# Fitting a nanobody to a head-to-tail stopper

The head-to-tail stopper from Streptomycetaceae posed a problem of mixed chemistry. At the site considered here, a tryptophan and several aliphatic side chains lay among arginines and loops with exposed backbone. A binder had to cover the nonpolar surface without leaving nearby charged and polar groups cut off from water or from other partners.

Target sequence: MSLLDGGPDTVTVYPAGPVQPDGTRGPEGPPVTVRCRVQPSSSEEAGQLGYVDVTLYRVIARQLPAGPWSRAVWRGRDWTVVGEPKRHGGSARTRHDTAMIRRR

Starting nanobody sequence: QVQLQESGGGLVQAGGSLRLSCAASGRTSSIIFMGWYRQAPGKEREFVATIFLFGGTEYADSVKGRFTISRDNAKNTVYLQMNSLKPEDTAVYYCAAEDLYGPYRGGGPGDYEYWGQGTQVTVSS

Structure prediction before any mutation:
């Protein structure tokens, strides 16, 4: 079993609801719980940020059904997915998704 | 500190097209969301479109299929291509941005930290 399949962390993702006319979100979608690895982000990983906030974390999972503004629950706290998750191609054994999350 | 400058507004006949630009300057490397809002006289400001870090987009139902948001990261500029314009699109259009390092504001993506001064779009019937 690869580290991608049995990561040490668990994240529950609530897909973001549709944007309302005032810019707020409607009801979240059904939650999905994902085994993953969560680690602090670095400027090398983010690439485009230029500066790493210590409250910004990277989630690495086999498949991460998340999009921008999705709520993620990890370690009893709420997080927001910031940006489009990256879908890393490759073999069936190496394929994975990454997303950046910031604390709410 | 991020400053946003809109341009490209003007007068156009119904069915026409305009392209708005929003140039960001200052500490732009930390912007995670950019978007467009509009406000018609006597109405509340409403969401138009958002582009996210790494390229995802969202649109208000009223503009889907007619408006396209895009981003040029090299120029720190976001564009709004507006096609098939209607008189009800008449409004002041505002560019907005959210900073990675600011606190979460709780109201969702509509509570952007930075706003431009706006550009007028007028669509004649």
């Amino acid at each position: 079993m690869s580290l991608l399949d049995g990561g040490p962390d668990t994240v529950t993702v609530y897909p973001a609801g549709p944007v309302q006319p005032d810019g707020t979100r409607g009801p979240e979608g059904p939650p999905v719980t994902v085994r993953c690895r969560v680690q602090p982000s670095s400027s090398e990983e983010a690439g485009q940020l230029g500066y790493v906030d210590v409250t910004l974390y990277r989630v690495i999972a086999r498949q991460l059904p998340a999009g921008p503004w999705s709520r993620a629950v990890w370690r009893g706290r709420d997080w927001t997915v910031v940006g489009e998750p990256k879908r890393h191609g490759g073999s069936a054994r190496t394929r994975h998704d990454t997303a950046m999350i910031r604390r709410r | 500190q991020v400053q946003l400058q809109e341009s490209g507004g003007g007068l156009v006949q119904a069915g026409g097209s305009l392209r708005l630009s929003c140039a960001a300057s200052g500490r732009t490397s930390s912007i995670i969301f950019m978007g467009w809002y509009r406000q018609a006289p006597g109405k509340e400001r409403e969401f138009v479109a958002t582009i996210f870090l790494f390229g995802g987009t969202e649109y208000a139902d009223s503009v889907k299929g007619r408006f396209t948001i895009s981003r040029d990261n090299a120029k720190n500029t976001v564009y709004l291509q507006m096609n098939s314009l209607k008189p009800e699109d008449t409004a002041v259009y505002y560019c907005a941005a959210e900073d990675l390092y600011g606190p979460y504001r709780g109201g969702g993506p509509g509570d952007y930290e930075y706003w431009g001064q706006g550009t007028q779009v007028t669509v004649s019937s």

Residues are numbered sequentially along each chain, without an antibody numbering scheme. All structures and binding outcomes were computed, and none was tested by experiment.

In the starting model, the nanobody reached the target with its three binding loops, CDR1, CDR2 and CDR3, and with framework residue F47. Each trial was compared with the baseline, meaning the best design up to that point.

## Around the target's W69 and G23

In trial 1, with P109->A, the binder was predicted to bind more tightly. The CDR3 proline had rested against target W69, whereas alanine made a backbone-to-backbone hydrogen bond with target G23. Proline restricts the chain and lacks an amide hydrogen, so its replacement may have helped the two backbones pair. This variant became the baseline.

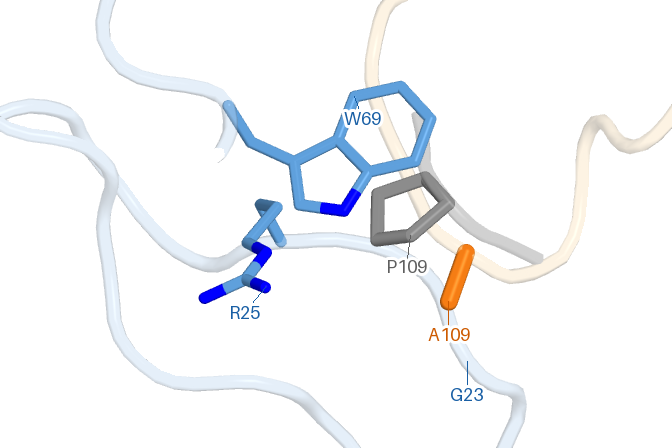
P109->A, with the old side chain in gray, the new one in orange, and target G23, R25 and W69 in blue. Throughout, dashed lines are the polar contacts of just the one model drawn; the text follows the consensus of the predictions, so the two can differ.

In trial 2, the modelled interaction of the F33->M variant lost a great deal of strength against the baseline. F33 in CDR1 had lain against target W69 and V82, and the methionine variant could not be placed reliably on the target. A flexible chain was probably a poor substitute for a flat ring beside the tryptophan. F33 was retained.

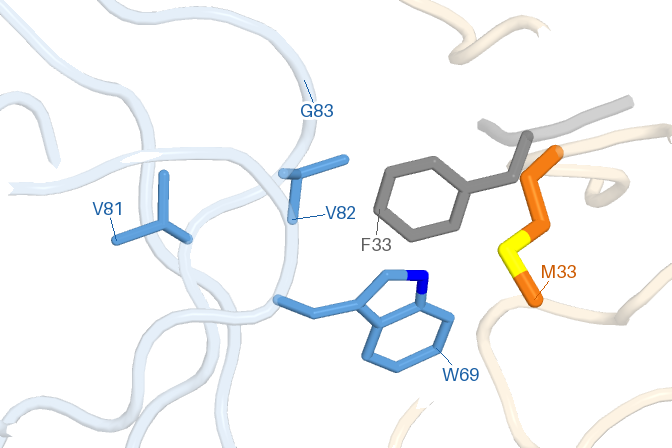
F33->M beside target W69, V81, V82 and G83.

In trial 3, variant G110->N behaved in the prediction as a compromised binder. This CDR3 glycine had no consistent partner in the baseline, while asparagine met target T24. Binder F54 also shifted from target M100 to L49, suggesting that the added side chain disturbed the fit elsewhere. The change was dropped.

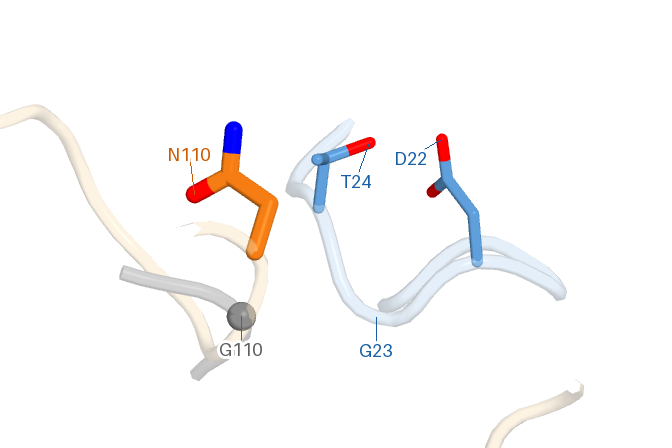
G110->N beside target D22, G23 and T24.

## At the target's arginines, R102 and R25

In trial 4, after D99->S, the binder was expected to bind about as before. D99 in CDR3 had made a backbone hydrogen bond to target R102, which the serine only grazed. The aspartate's charge therefore seemed to contribute little, despite the nearby arginine. The baseline kept D99.

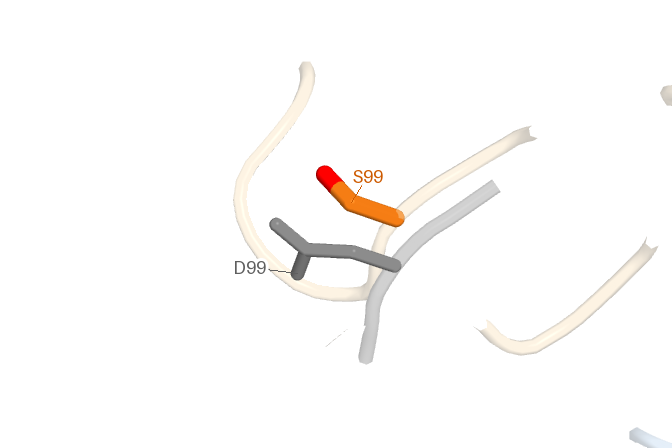
D99->S, with no target residue close enough to be drawn.

In trial 5, with E58->N, the binder was predicted to bind far less tightly. E58 in CDR2 had touched target V19 and formed a salt bridge with target R25, and the variant had no dependable bound structure. Asparagine is shorter and neutral, so losing the charge pair was a plausible cause. E58 stayed.

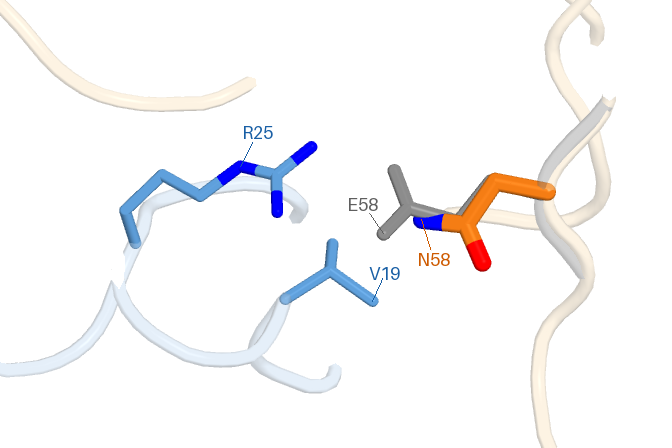
E58->N laid onto the earlier design's pose, near target V19 and R25.

In trial 6, the computed interaction of the F33->Y + E98->S + Y101->N variant gained strength over the baseline. Binder Y33 kept the contact with target W69 but lost V82. In CDR3, S98 gave up a salt bridge and only brushed target R102, while N101 met target V52 in place of L49 and Y51.

No single change could take the credit, but the salt bridge was evidently dispensable in this combination. All three changes were carried forward.

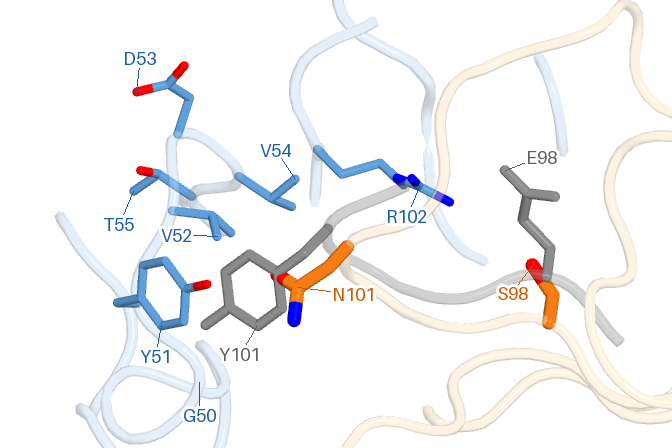
Y101->N + E98->S beside target residues G50 through T55 and R102.

## Along the target's T24 and E84 loops

In trial 7, variant G106->D was modelled as a weaker binder. The CDR3 glycine had skimmed target T24 and R25, and aspartate settled against T24. Binder Y104 moved from target R104 to R102, and binder N101 left target V52. Accommodating a side chain here may have reshaped CDR3, and no salt bridge to R25 appeared in return. The glycine was kept.

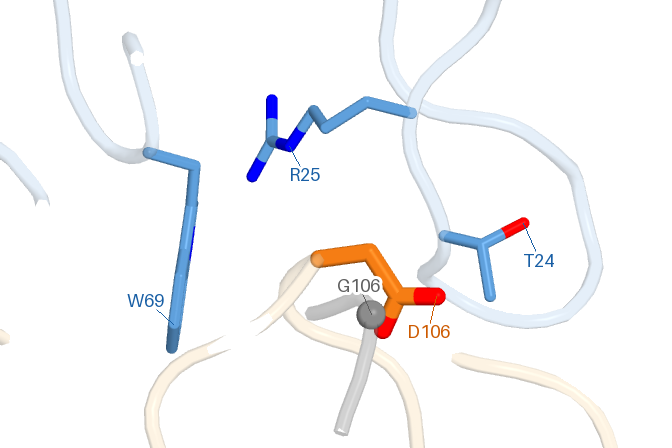
G106->D beside target T24, R25 and W69.

In trial 8, after G55->Y, predicted binding stayed about the same. The CDR2 tyrosine preserved glycine's backbone hydrogen bond with target E84 and added contact with E84 and K86. Binder F52 gained target V82 and binder L100 gained target D53, while binder N101 lost target V52. Covering these charged, water-loving residues apparently brought little net benefit, and the change was not adopted.

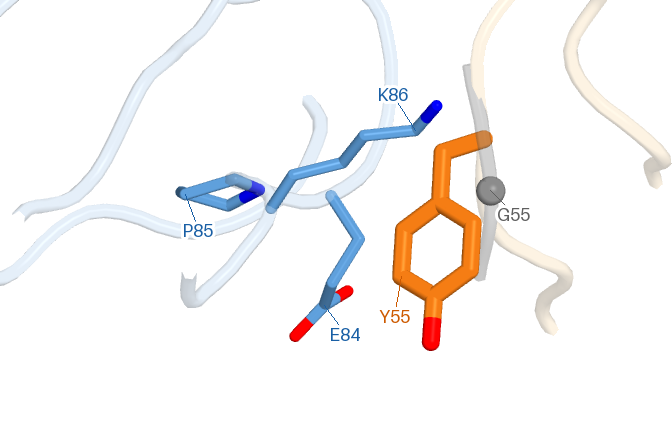
G55->Y beside target E84, P85 and K86.

## Across the target's nonpolar strand surface

In trial 9, with F54->L + N101->Y, the binder was computed to bind less tightly. F54 in CDR2 had covered target L56 and M100, whereas leucine touched target L49, V82 and M100. Binder Y101 made only faint contact with target V52 and R102, where asparagine had rested on V52.

Binder L100 also left target L56 for Y51. Uncovering L56 may explain the loss, although the two changes were not separated. Neither was kept.

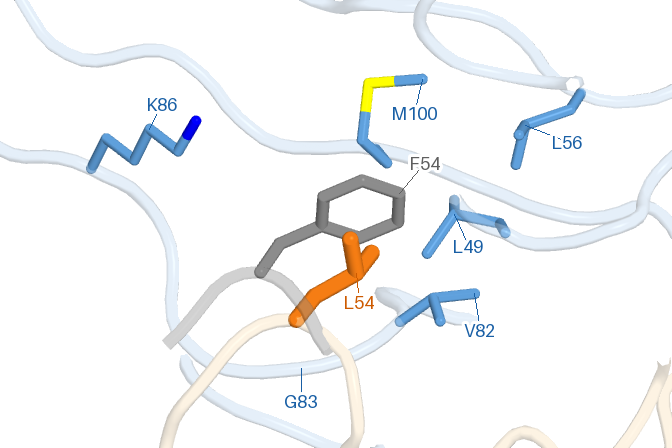
F54->L among target L49, L56, V82 and M100.

In trial 10, the predicted interaction of the E58->S + L100->I + Y104->L variant fell far below the baseline in strength. Binder S58 offered target R25 a hydrogen bond in place of a salt bridge. In CDR3, I100 kept target V54 and the backbone bond to R102 but exchanged L56 for Y51. Binder L104 stayed on target W69, lost R104, and reached R102 and T80, with a backbone bond to the latter.

Among other shifts, binder F54 left target M100 and binder D111 left target W69. The new contacts apparently could not replace the old charge pairing and nonpolar fit, and the set was discarded.

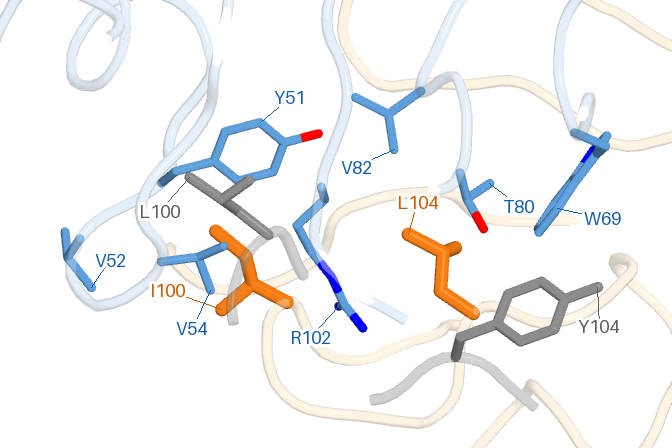
L100->I + Y104->L among target Y51, V54, W69, T80 and R102.

In trial 11, variant F52->W + D99->W + N101->V behaved as a severely compromised binder in the prediction. F52 in CDR2 had fitted against target P68, W69 and G83, while binder D99 lay lightly on target R102 and binder N101 met target V52. No trustworthy complex emerged. Crowding by the bulky tryptophans was one possible reason, but no individual change could be blamed. The baseline stood.

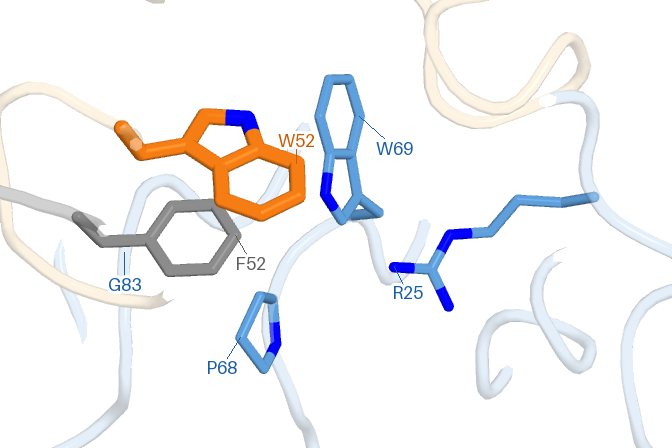
F52->W beside target R25, P68, W69 and G83.

## The CDR3 glycines and the surface around W69

In trial 12, after G108->R, the binder was expected to bind much more loosely. The glycine had grazed target D22, G23 and T24, and arginine only skirted T24 and R25. Binder L53 gained target L49, and binder N101 lost target V52.

These small shifts did not explain so large a loss. Strain in the loop or repulsion from target R25 may have contributed. G108 was retained.

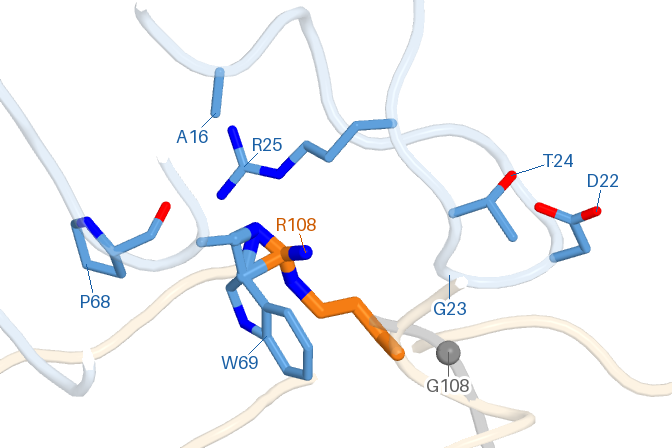
G108->R near target D22, G23, T24, R25 and W69.

In trial 13, with Y33->W + Y104->E, the binder was predicted to hold the target far less tightly. Both tyrosines had contacted target W69, and binder Y104 had also lain against target R104. The variant's placement was too uncertain to interpret. Glutamate might have complemented the arginine, but it removed an aromatic face, while tryptophan may have overfilled position 33. Both changes were dropped.

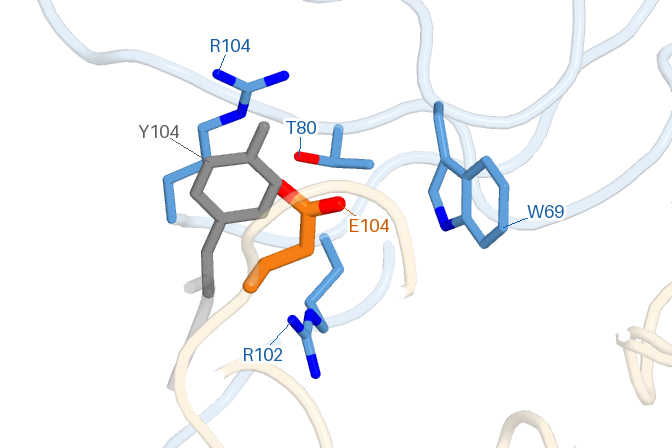
Y104->E beside target W69, T80, R102 and R104.

In trial 14, the modelled interaction of the L100->Q + G107->Q + G108->T variant lost much of the baseline's strength. Binder L100 had covered target V54 and L56 and made a backbone bond to R102. Both glycines had lightly touched target G23 and T24. The variant gave no credible bound arrangement, perhaps because a polar amide faced a nonpolar patch, or because the loop lost flexibility. Nothing was carried forward.

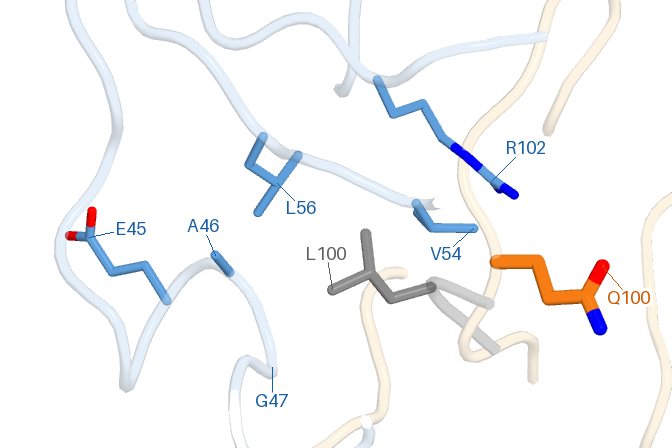
L100->Q laid onto the earlier design's pose, near target V54, L56 and R102.

## Where CDR1 and CDR3 approach the target's R102

In trial 15, variant D99->S was predicted to be about equivalent to the baseline, which now carried the changes from trial 6. Aspartate had only brushed target R102, while serine made a backbone hydrogen bond to it. Binder L100 gained target D53 and R102, and binder N101 lost target V52. The same change had removed that bond in trial 4 with equally little effect, so the bond seemed a poor guide to the outcome. D99 remained.

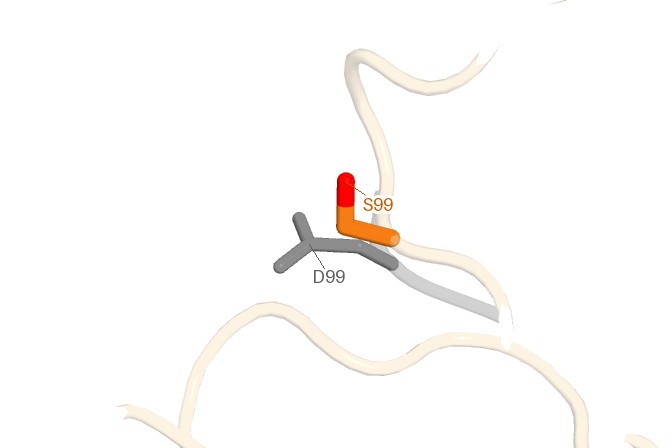
D99->S, with no target residue near enough to appear.

In trial 16, after Y33->F + G106->S, the binder was computed to bind far more loosely. Binder Y33 had leaned on target W69, and binder G106 had skimmed target T24 and R25. The variant could not be positioned with confidence.

Phenylalanine had served in earlier baselines and G106->D had already been unfavorable, which cast suspicion on the serine. However, the tyrosine hydroxyl might have mattered in this newer background. Neither change was kept.

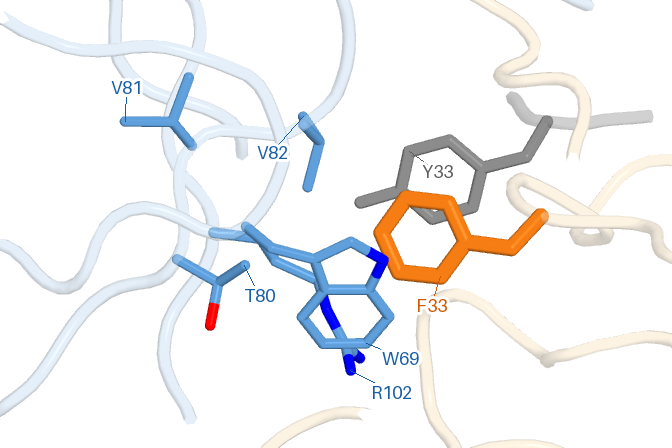
Y33->F beside target W69, T80, V82 and R102.

In trial 17, with I32->L + N101->Y, the binder was predicted to bind more tightly. L32 in CDR1 kept isoleucine's contact with target R102 but released V82, and binder Y101 met target T55 in place of V52. Hydrogen bonds appeared from binder E58 to target W69, from binder S98 to target R102, and between the backbones of binder G106 and target R25. Binder L100 and G102 lost their backbone bonds to target R102, and binder D111 left target W69.

N101->Y had also been part of the unfavorable pair in trial 9, so tyrosine alone was no guarantee of a gain. Both changes were kept.

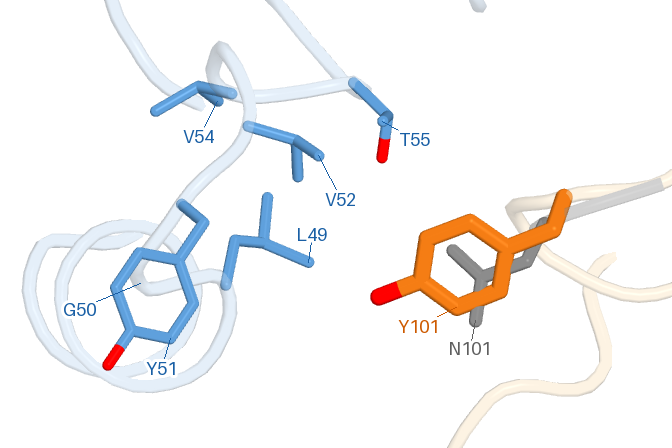
N101->Y beside target L49, Y51, V52 and T55.

## The whole interface

The design from trial 17 was the best overall. It differed from the start by I32->L + F33->Y + E98->S + P109->A, and it was predicted to bind far better, with a confidently modelled interface.

Final nanobody sequence: QVQLQESGGGLVQAGGSLRLSCAASGRTSSILYMGWYRQAPGKEREFVATIFLFGGTEYADSVKGRFTISRDNAKNTVYLQMNSLKPEDTAVYYCAASDLYGPYRGGGAGDYEYWGQGTQVTVSS

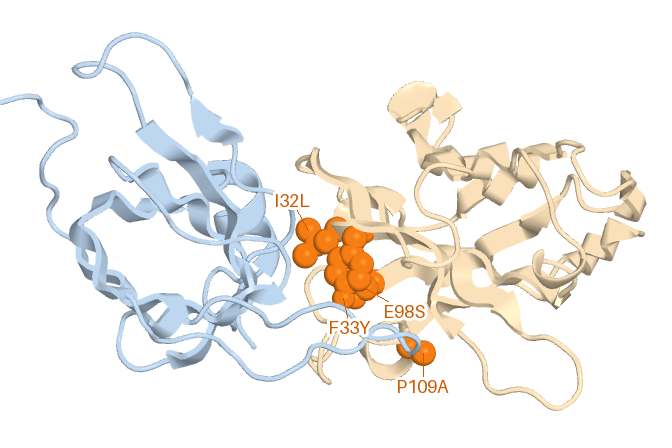
The final complex, with the target in pale blue, the binder in pale orange, and side chains that differ from the start as orange spheres.

The predictions favored aromatic rings at binder positions 33 and 52 against target W69, and the nonpolar F54 and L100 over target L56, with F54 also covering target M100. Around this core, they favored an acidic residue at binder position 58 to pair with target R25. Binder Y104 against target R104 also looked worth keeping, although positions 52, 54, 100 and 104 were changed only alongside others. Framework F47, never varied, lay against target V19 and G23.

Near target G23 to R25, the predictions favored a small, adaptable stretch of CDR3, with glycines at 106, 108 and 110 and alanine at 109. Binder position 55 tolerated tyrosine and position 99 tolerated serine, without gain. The changes to avoid were adding side chains to those CDR3 glycines, neutralizing E58, and replacing the ring at position 33 with a flexible chain.